A phenylalanine midway along a largely hydrophobic helix was the most distinctive residue of the site considered here, on a polynucleotide kinase from Desulfobacter. The binder was a 70-residue miniprotein of three helices. All structures and binding changes described below are computational predictions, not experimental observations.

Target sequence: MAVLKKKGGMLSVIKKFLTGMVHNWPDNTDTVSGSSAPGPWYGVDLDGTLAVWDENSTLSRIGAPIPSMVDMVLRMVDNGIRVKIFTARACDPAQIPKIQAWMNQNGLPDLEITNVKDYYMERLYDDRAIRVERNTGRIL

Starting binder sequence: SEDEEFKAQEEELLSMVEHLSREELEEAWEEYQRFLREVRRHGGYGGLSKREQKHYKVVLRVMKRVADKL

Structure prediction before any mutation:
């Protein structure tokens, strides 16, 4: 009855670490952790900002991660900043799983994904944005 | 400390990942997808406690190594 622990044991340890956090979460969610409360957030665009977008790019795939931008997002998250992926792709429900997979593959947490700018967006990181000085009309 | 415990755990897990077969890497990746779905159902990263956020970040770094090897 010797368990083949040596061959499968390392995978089992990894799997237990992955599930150890989520095993005891209540089904009735007596916390409100599942709700999207209003509050400030930073928007970070995907194509051309977090992921490479060039002349060969299409909406059928997402480009390679841009390392400095991924690092910046991780630091923002580490500092408790609420980050959303702010992307036109979110208008298409079929794109949402693709974006989630891309984040998983590239070391990003499963961030909220939206194409809706609301009153709580405090900052926007976007390669197509032009910065305007507040209240003067000056283009920066 | 809590940070030192997670760091030691991370180093141990990374060492284990280096020895996984391709089939085991793929299975770990599938388990990671399930983990992410559960976190999303629970309210996403922002709904996690500080300890849970540390745990989550270790998962991300370990699974990035898995992804790099796939």

In the starting complex, the binder's first and third helices met around that phenylalanine, target F17. The second helix ran along the same target segment from L11 to W25, and the second and third also reached a separate patch spanning target N104 to D110. Each trial made substitutions in the best binder so far, the incumbent, and was judged against it.

The first trial, A67F, left predicted affinity essentially unchanged. The alanine, near the end of the third helix, had no steady partner, whereas the phenylalanine reached target Q105. Contacts with target N104 and L18 disappeared elsewhere, perhaps cancelling any gain, and the starting design remained the incumbent.

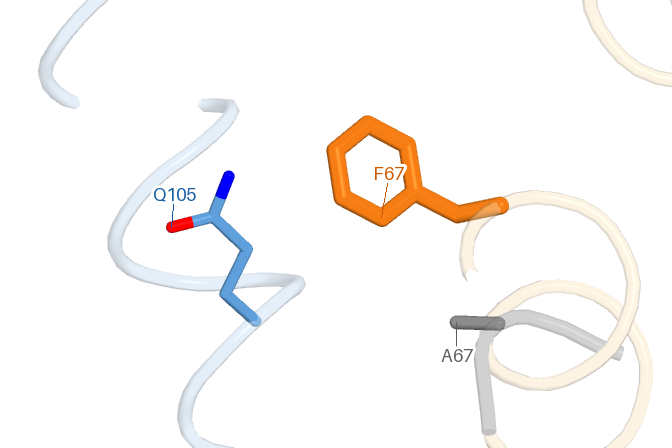
A67F beside target Q105, with the old side chain in gray, the new one in orange and target residues in blue. Only one of the repeated predictions is pictured each time, with dashes for its possible hydrogen bonds; the text counts only contacts that most of the models share.

The predicted effect of L13F+L48E was negative. Binder L13, in the first helix, had lain against target I14 and F17, and loop residue L48 against target M21 and W25. The variant could not be placed reliably, so its contacts are uncertain, although a carboxylate would plausibly suit those nonpolar partners poorly.

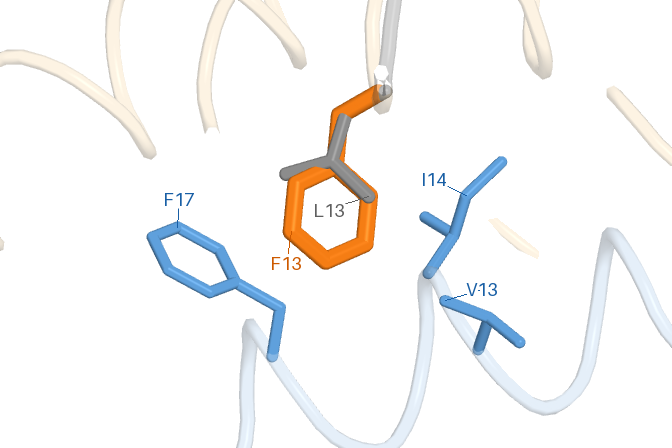
L13F with target V13, I14 and F17, the variant overlaid on the earlier pose.

Y56M+K57Y, in the third helix, had a neutral predicted effect. Binder Y56 had touched target P109 and hydrogen-bonded to the D110 backbone, while binder K57 had formed a salt bridge with target D78. In a shifted pose, the methionine met target M21 and the new tyrosine found no lasting partner. The pair was not retained.

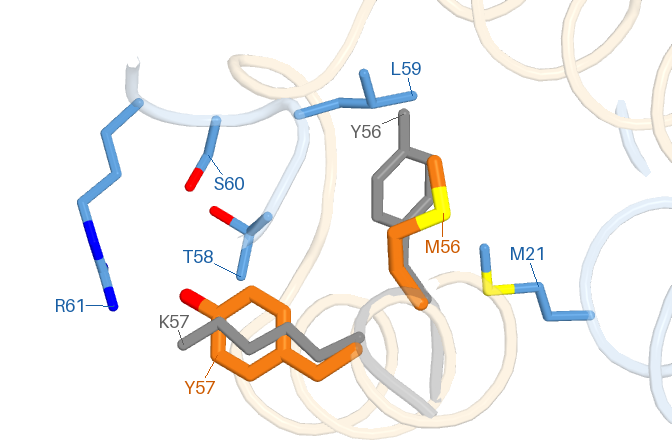
Y56M+K57Y with target M21, T58, L59, S60 and R61, the old binder overlaid on the new pose.

Nor did Q33S+G44A appreciably change predicted affinity. The second-helix glutamine had hydrogen-bonded to target N104; after the binder shifted, the serine only grazed target P93. The loop alanine brushed target S35, where glycine had made no steady contact. The hydrogen bond thus seemed dispensable, but the incumbent stood.

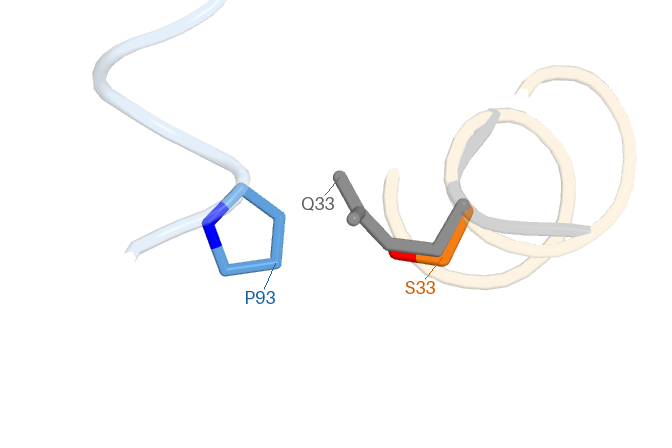
Q33S near target P93, the old binder overlaid on the new pose.

With K57M alone, predicted affinity rose. The salt bridge to target D78 gave way to a contact between the methionine and target P109. Covering the proline ring with a flexible nonpolar chain was probably worth more than an ion pair that competed with water. This variant became the incumbent.

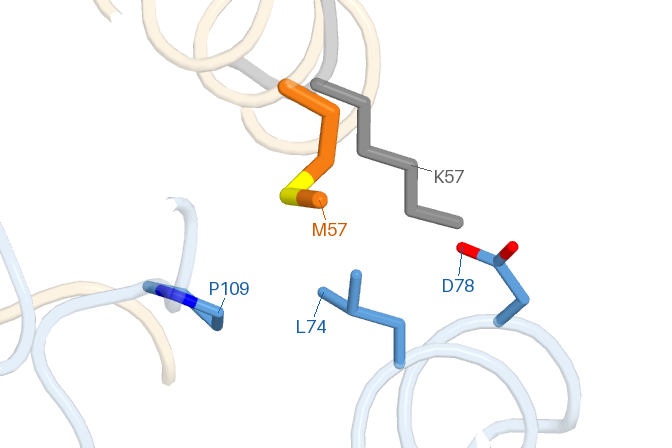
K57M among target L74, D78 and P109.

Q9K+L60I had a strongly positive predicted effect and was carried forward. Lysine in the first helix rested against target F17, as glutamine had, and isoleucine in the third kept the leucine's partners, target G107, L108 and P109. The unchanged contacts do not explain the gain. A closer fit of the β-branched isoleucine is possible, but neither substitution can be credited alone.

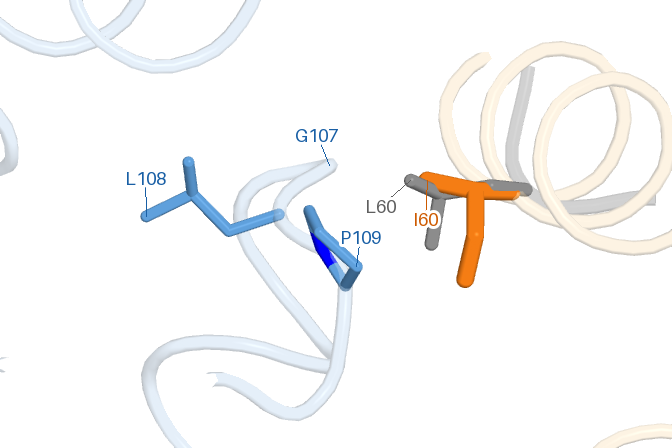
L60I against target G107, L108 and P109.

Predicted affinity fell sharply with L48A, and the model no longer settled on a dependable pose. The leucine had bridged target M21 and W25 from the loop between the second and third helices. A methyl group presumably could not fill that space, which suggests that this position anchored the binder.

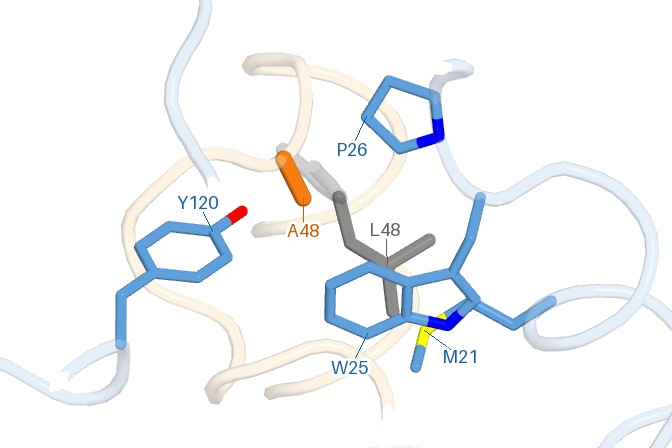
L48A with target M21, W25, P26 and Y120.

M57K+I60L, which restored two starting residues, had a large negative predicted effect. Lysine regained the salt bridge to target D78 at the expense of the P109 contact, and leucine touched target L108 and P109 but missed G107. The result agreed with the earlier preference for methionine, though it did not separate the two reversions.

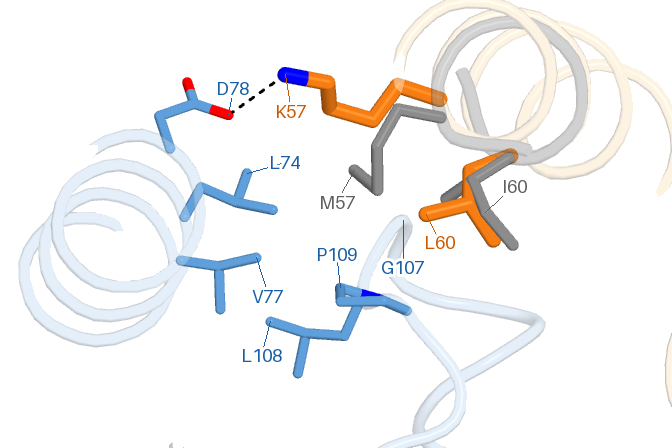
M57K+I60L with target L74, V77, D78, G107, L108 and P109.

Made on its own, L13F lowered predicted affinity. The ring kept target I14 and F17 and added V13, but binder L20 lost its hold on target L11 and I14. The bulkier residue may have displaced neighbouring packing, so that reaching more of the target brought no benefit.

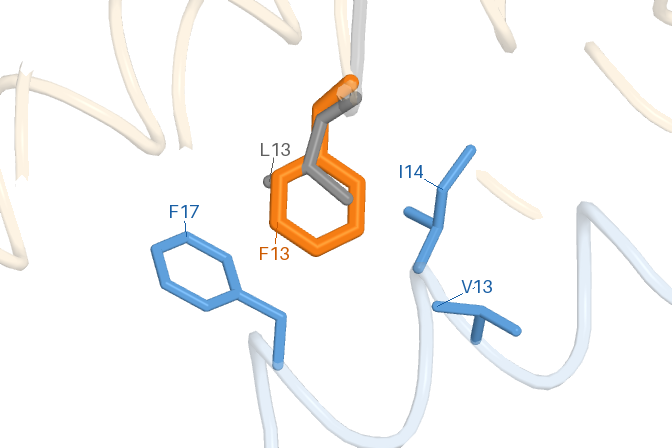
L13F against target V13, I14 and F17.

E24S+H55D brought a steep fall in predicted affinity and left the binding mode uncertain. Binder E24, early in the second helix, had touched target L11 and hydrogen-bonded to the G8 backbone. Binder H55, in the third, had contacted target F17 and M21 and hydrogen-bonded to the F17 backbone. Aspartate would offer no ring and could not normally donate such a bond, although the serine may also have contributed.

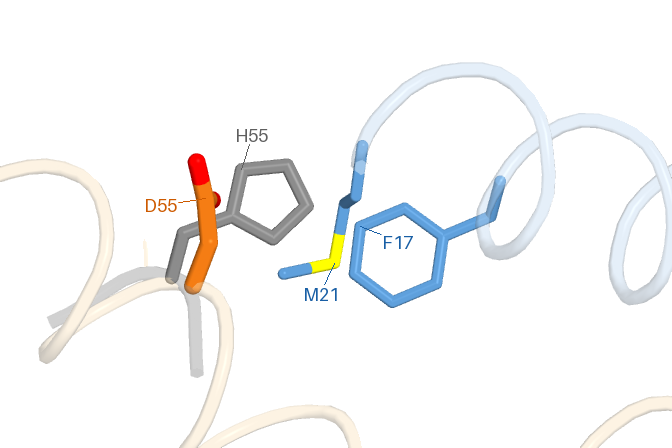
H55D beside target F17 and M21.

For E24V+Y45W, the predicted effect was strongly negative, again without a trustworthy pose. Valine could not reproduce the glutamate's hydrogen bond to target G8, and tryptophan may have been too large where loop residue Y45 had met target V77. Either substitution could have been responsible.

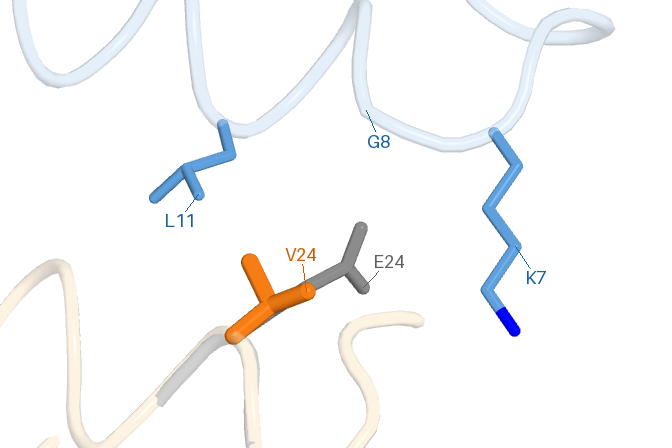
E24V with target K7, G8 and L11, the variant overlaid on the earlier pose.

Predicted affinity fell with E52L. The glutamate, early in the third helix, had touched target M21, and leucine reached W25 as well. However, binder F35 lost target V22 and binder M16 lost target L4, so the added nonpolar contact may have come at the cost of fit elsewhere.

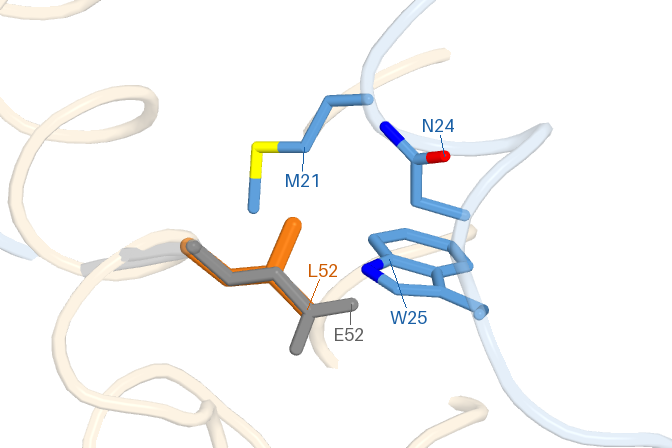
E52L near target M21, N24 and W25.

K9L+L20I also had a negative predicted effect. Leucine preserved the lysine's contact with target F17. In the loop after the first helix, however, L20 had spanned target M10, L11 and I14, whereas isoleucine retained only M10. That narrower reach offers a plausible explanation, though the substitution was not isolated.

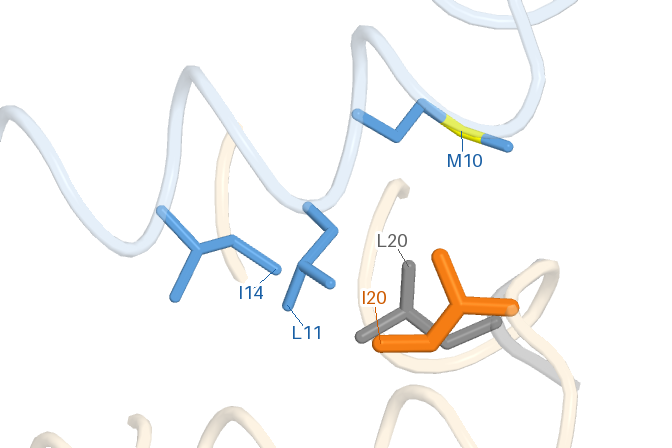
L20I with target M10, L11 and I14.

Under E27R+G43M, predicted affinity dropped substantially. The second-helix arginine still touched target L11, but the glutamate's salt bridge to target K15 was gone, leaving like charges close together. The loop methionine merely skimmed target V32, S33 and G34, the last of which glycine had already brushed. Charge reversal and lost loop flexibility were both possible causes.

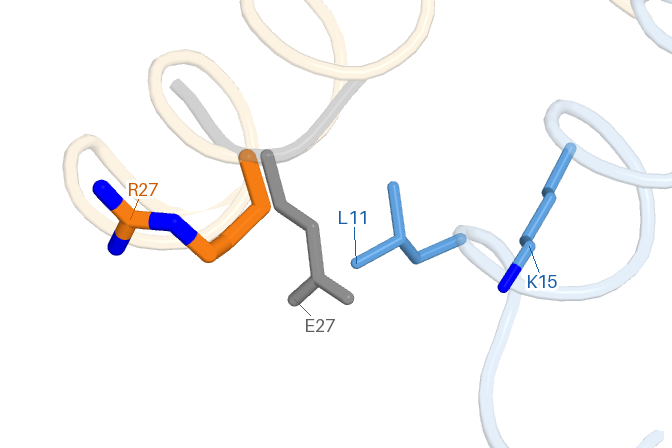
E27R beside target L11 and K15.

The predicted effect of W29L+K64Q was markedly negative. Binder W29, in the second helix, had covered target N104 and Q105, and binder K64, in the third, target N106 and G107. Neither replacement kept a stable contact, the pose moved, and binder R40 lost its salt bridge to target D110. The two long side chains may together have secured this edge of the interface.

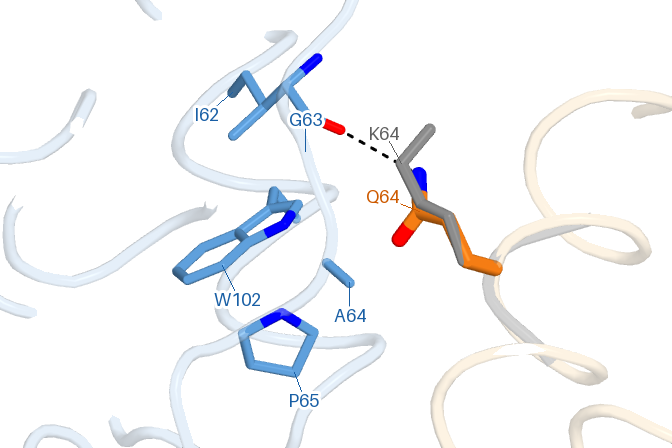
K64Q with target I62, G63, A64, P65 and W102, the old binder overlaid on the new pose.

E31R+F35K, in the middle of the second helix, reduced predicted affinity. Arginine kept the glutamate's contacts with target K15 and L18 and added a hydrogen bond to T19. The phenylalanine had nestled among target L18, M21 and V22; lysine retained M21 and hydrogen-bonded to the T19 and V22 backbone. These polar bonds apparently did not repay the lost aromatic packing or the added positive charge.

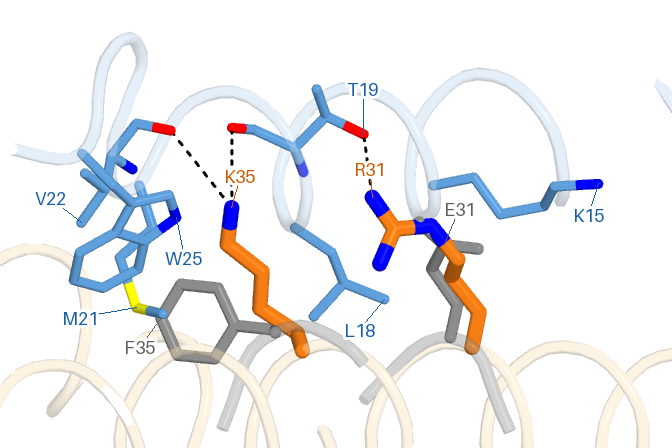
E31R+F35K with target K15, L18, T19, M21, V22 and W25.

L36Y caused a large fall in predicted affinity. The second-helix leucine had rested on target N104, whereas tyrosine met target I96 instead. Binder W29 also lost target Q105, and binder I60 lost target G107, suggesting that the larger ring disturbed the fit across this patch.

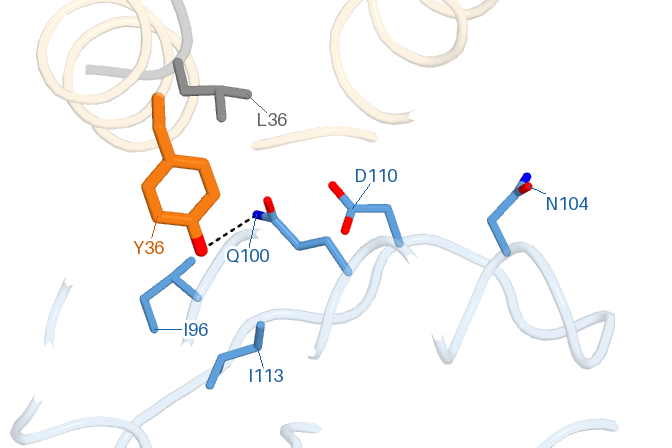
L36Y with target I96, Q100, N104, D110 and I113.

With S21D+I60L, the predicted effect was heavily negative. The loop serine had lacked a steady partner, and aspartate gained a salt bridge to target K7. Leucine touched target G107, L108 and P109 just as isoleucine had, so the contacts leave the loss unexplained. Both trials containing I60L had fared much worse, which implicated that reversion without isolating it.

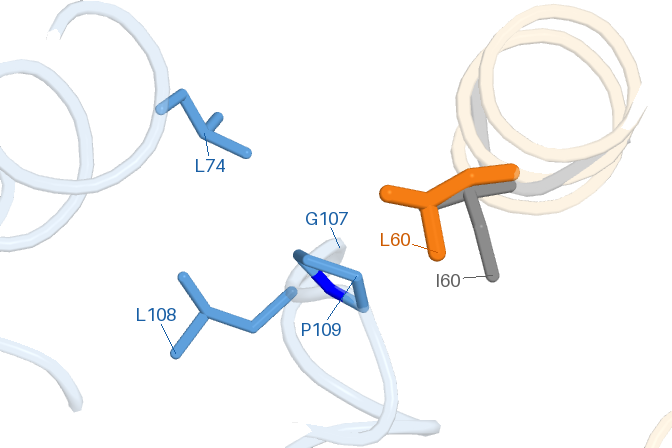
I60L among target L74, G107, L108 and P109.

Predicted affinity rose with E38A+H55Y, which became the incumbent. Alanine, in the second helix, kept the glutamate's contact with target V22. Tyrosine preserved the histidine's contacts with target F17 and M21 and its hydrogen bond to the F17 backbone, while binder M63 gained target L18. A broader ring and the removal of a charge beside valine could each have helped.

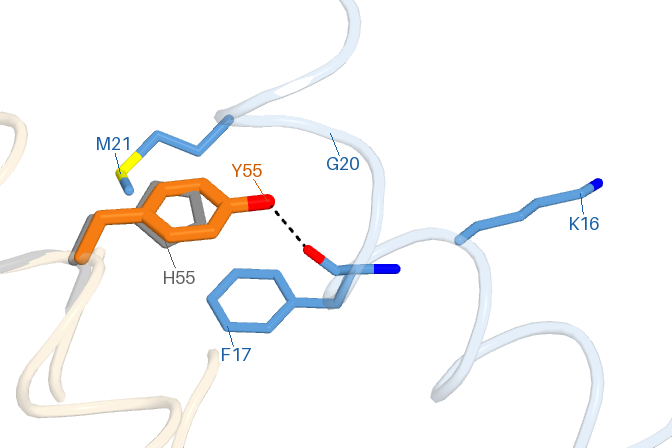
H55Y with target K16, F17, G20 and M21.

That variant was the best overall. It carried Q9K, E38A, H55Y, K57M and L60I, its interface was modelled with confidence, and its predicted affinity was far above that of the starting design.

Final binder sequence: SEDEEFKAKEEELLSMVEHLSREELEEAWEEYQRFLRAVRRHGGYGGLSKREQKYYMVVIRVMKRVADKL

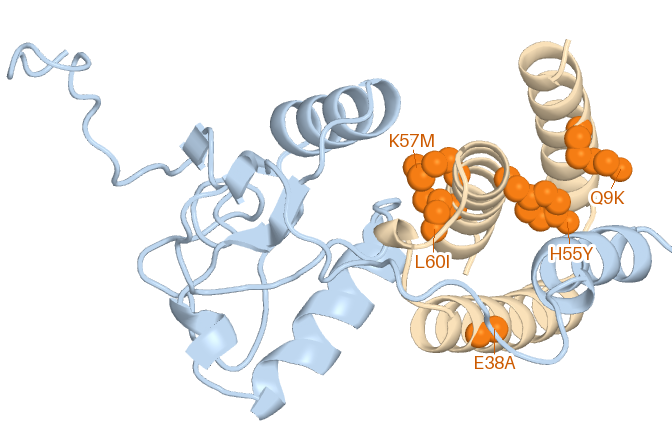
The final complex, with the target in pale blue, the binder in pale orange and side chains that differ from the start as orange spheres.

Taken together, the predictions favored nonpolar side chains of well-matched size along the target's hydrophobic helix. Single substitutions supported leucine at binder position 13, against target I14 and F17, and at position 48, against target M21 and W25. Paired substitutions pointed less firmly to leucine at 20, phenylalanine at 35, a ring capable of hydrogen bonding at 55, and an acidic residue at 27 opposite target K15. On the patch from target N104 to D110, the predictions favored leucine at binder position 36, methionine at 57 and probably isoleucine at 60, flanked by binder W29 and K64. Lysine at 9 and alanine at 38 accompanied gains but were never tested alone.

The changes to avoid, on these predictions, were shrinking binder L48, replacing L13 or L36 with larger aromatic residues, exchanging E52 for leucine and, more tentatively, placing charges on the nonpolar surface around target M21. An additional contact or salt bridge was no assurance of higher predicted affinity, and the favored designs kept both parts of the site covered with little change to the existing packing.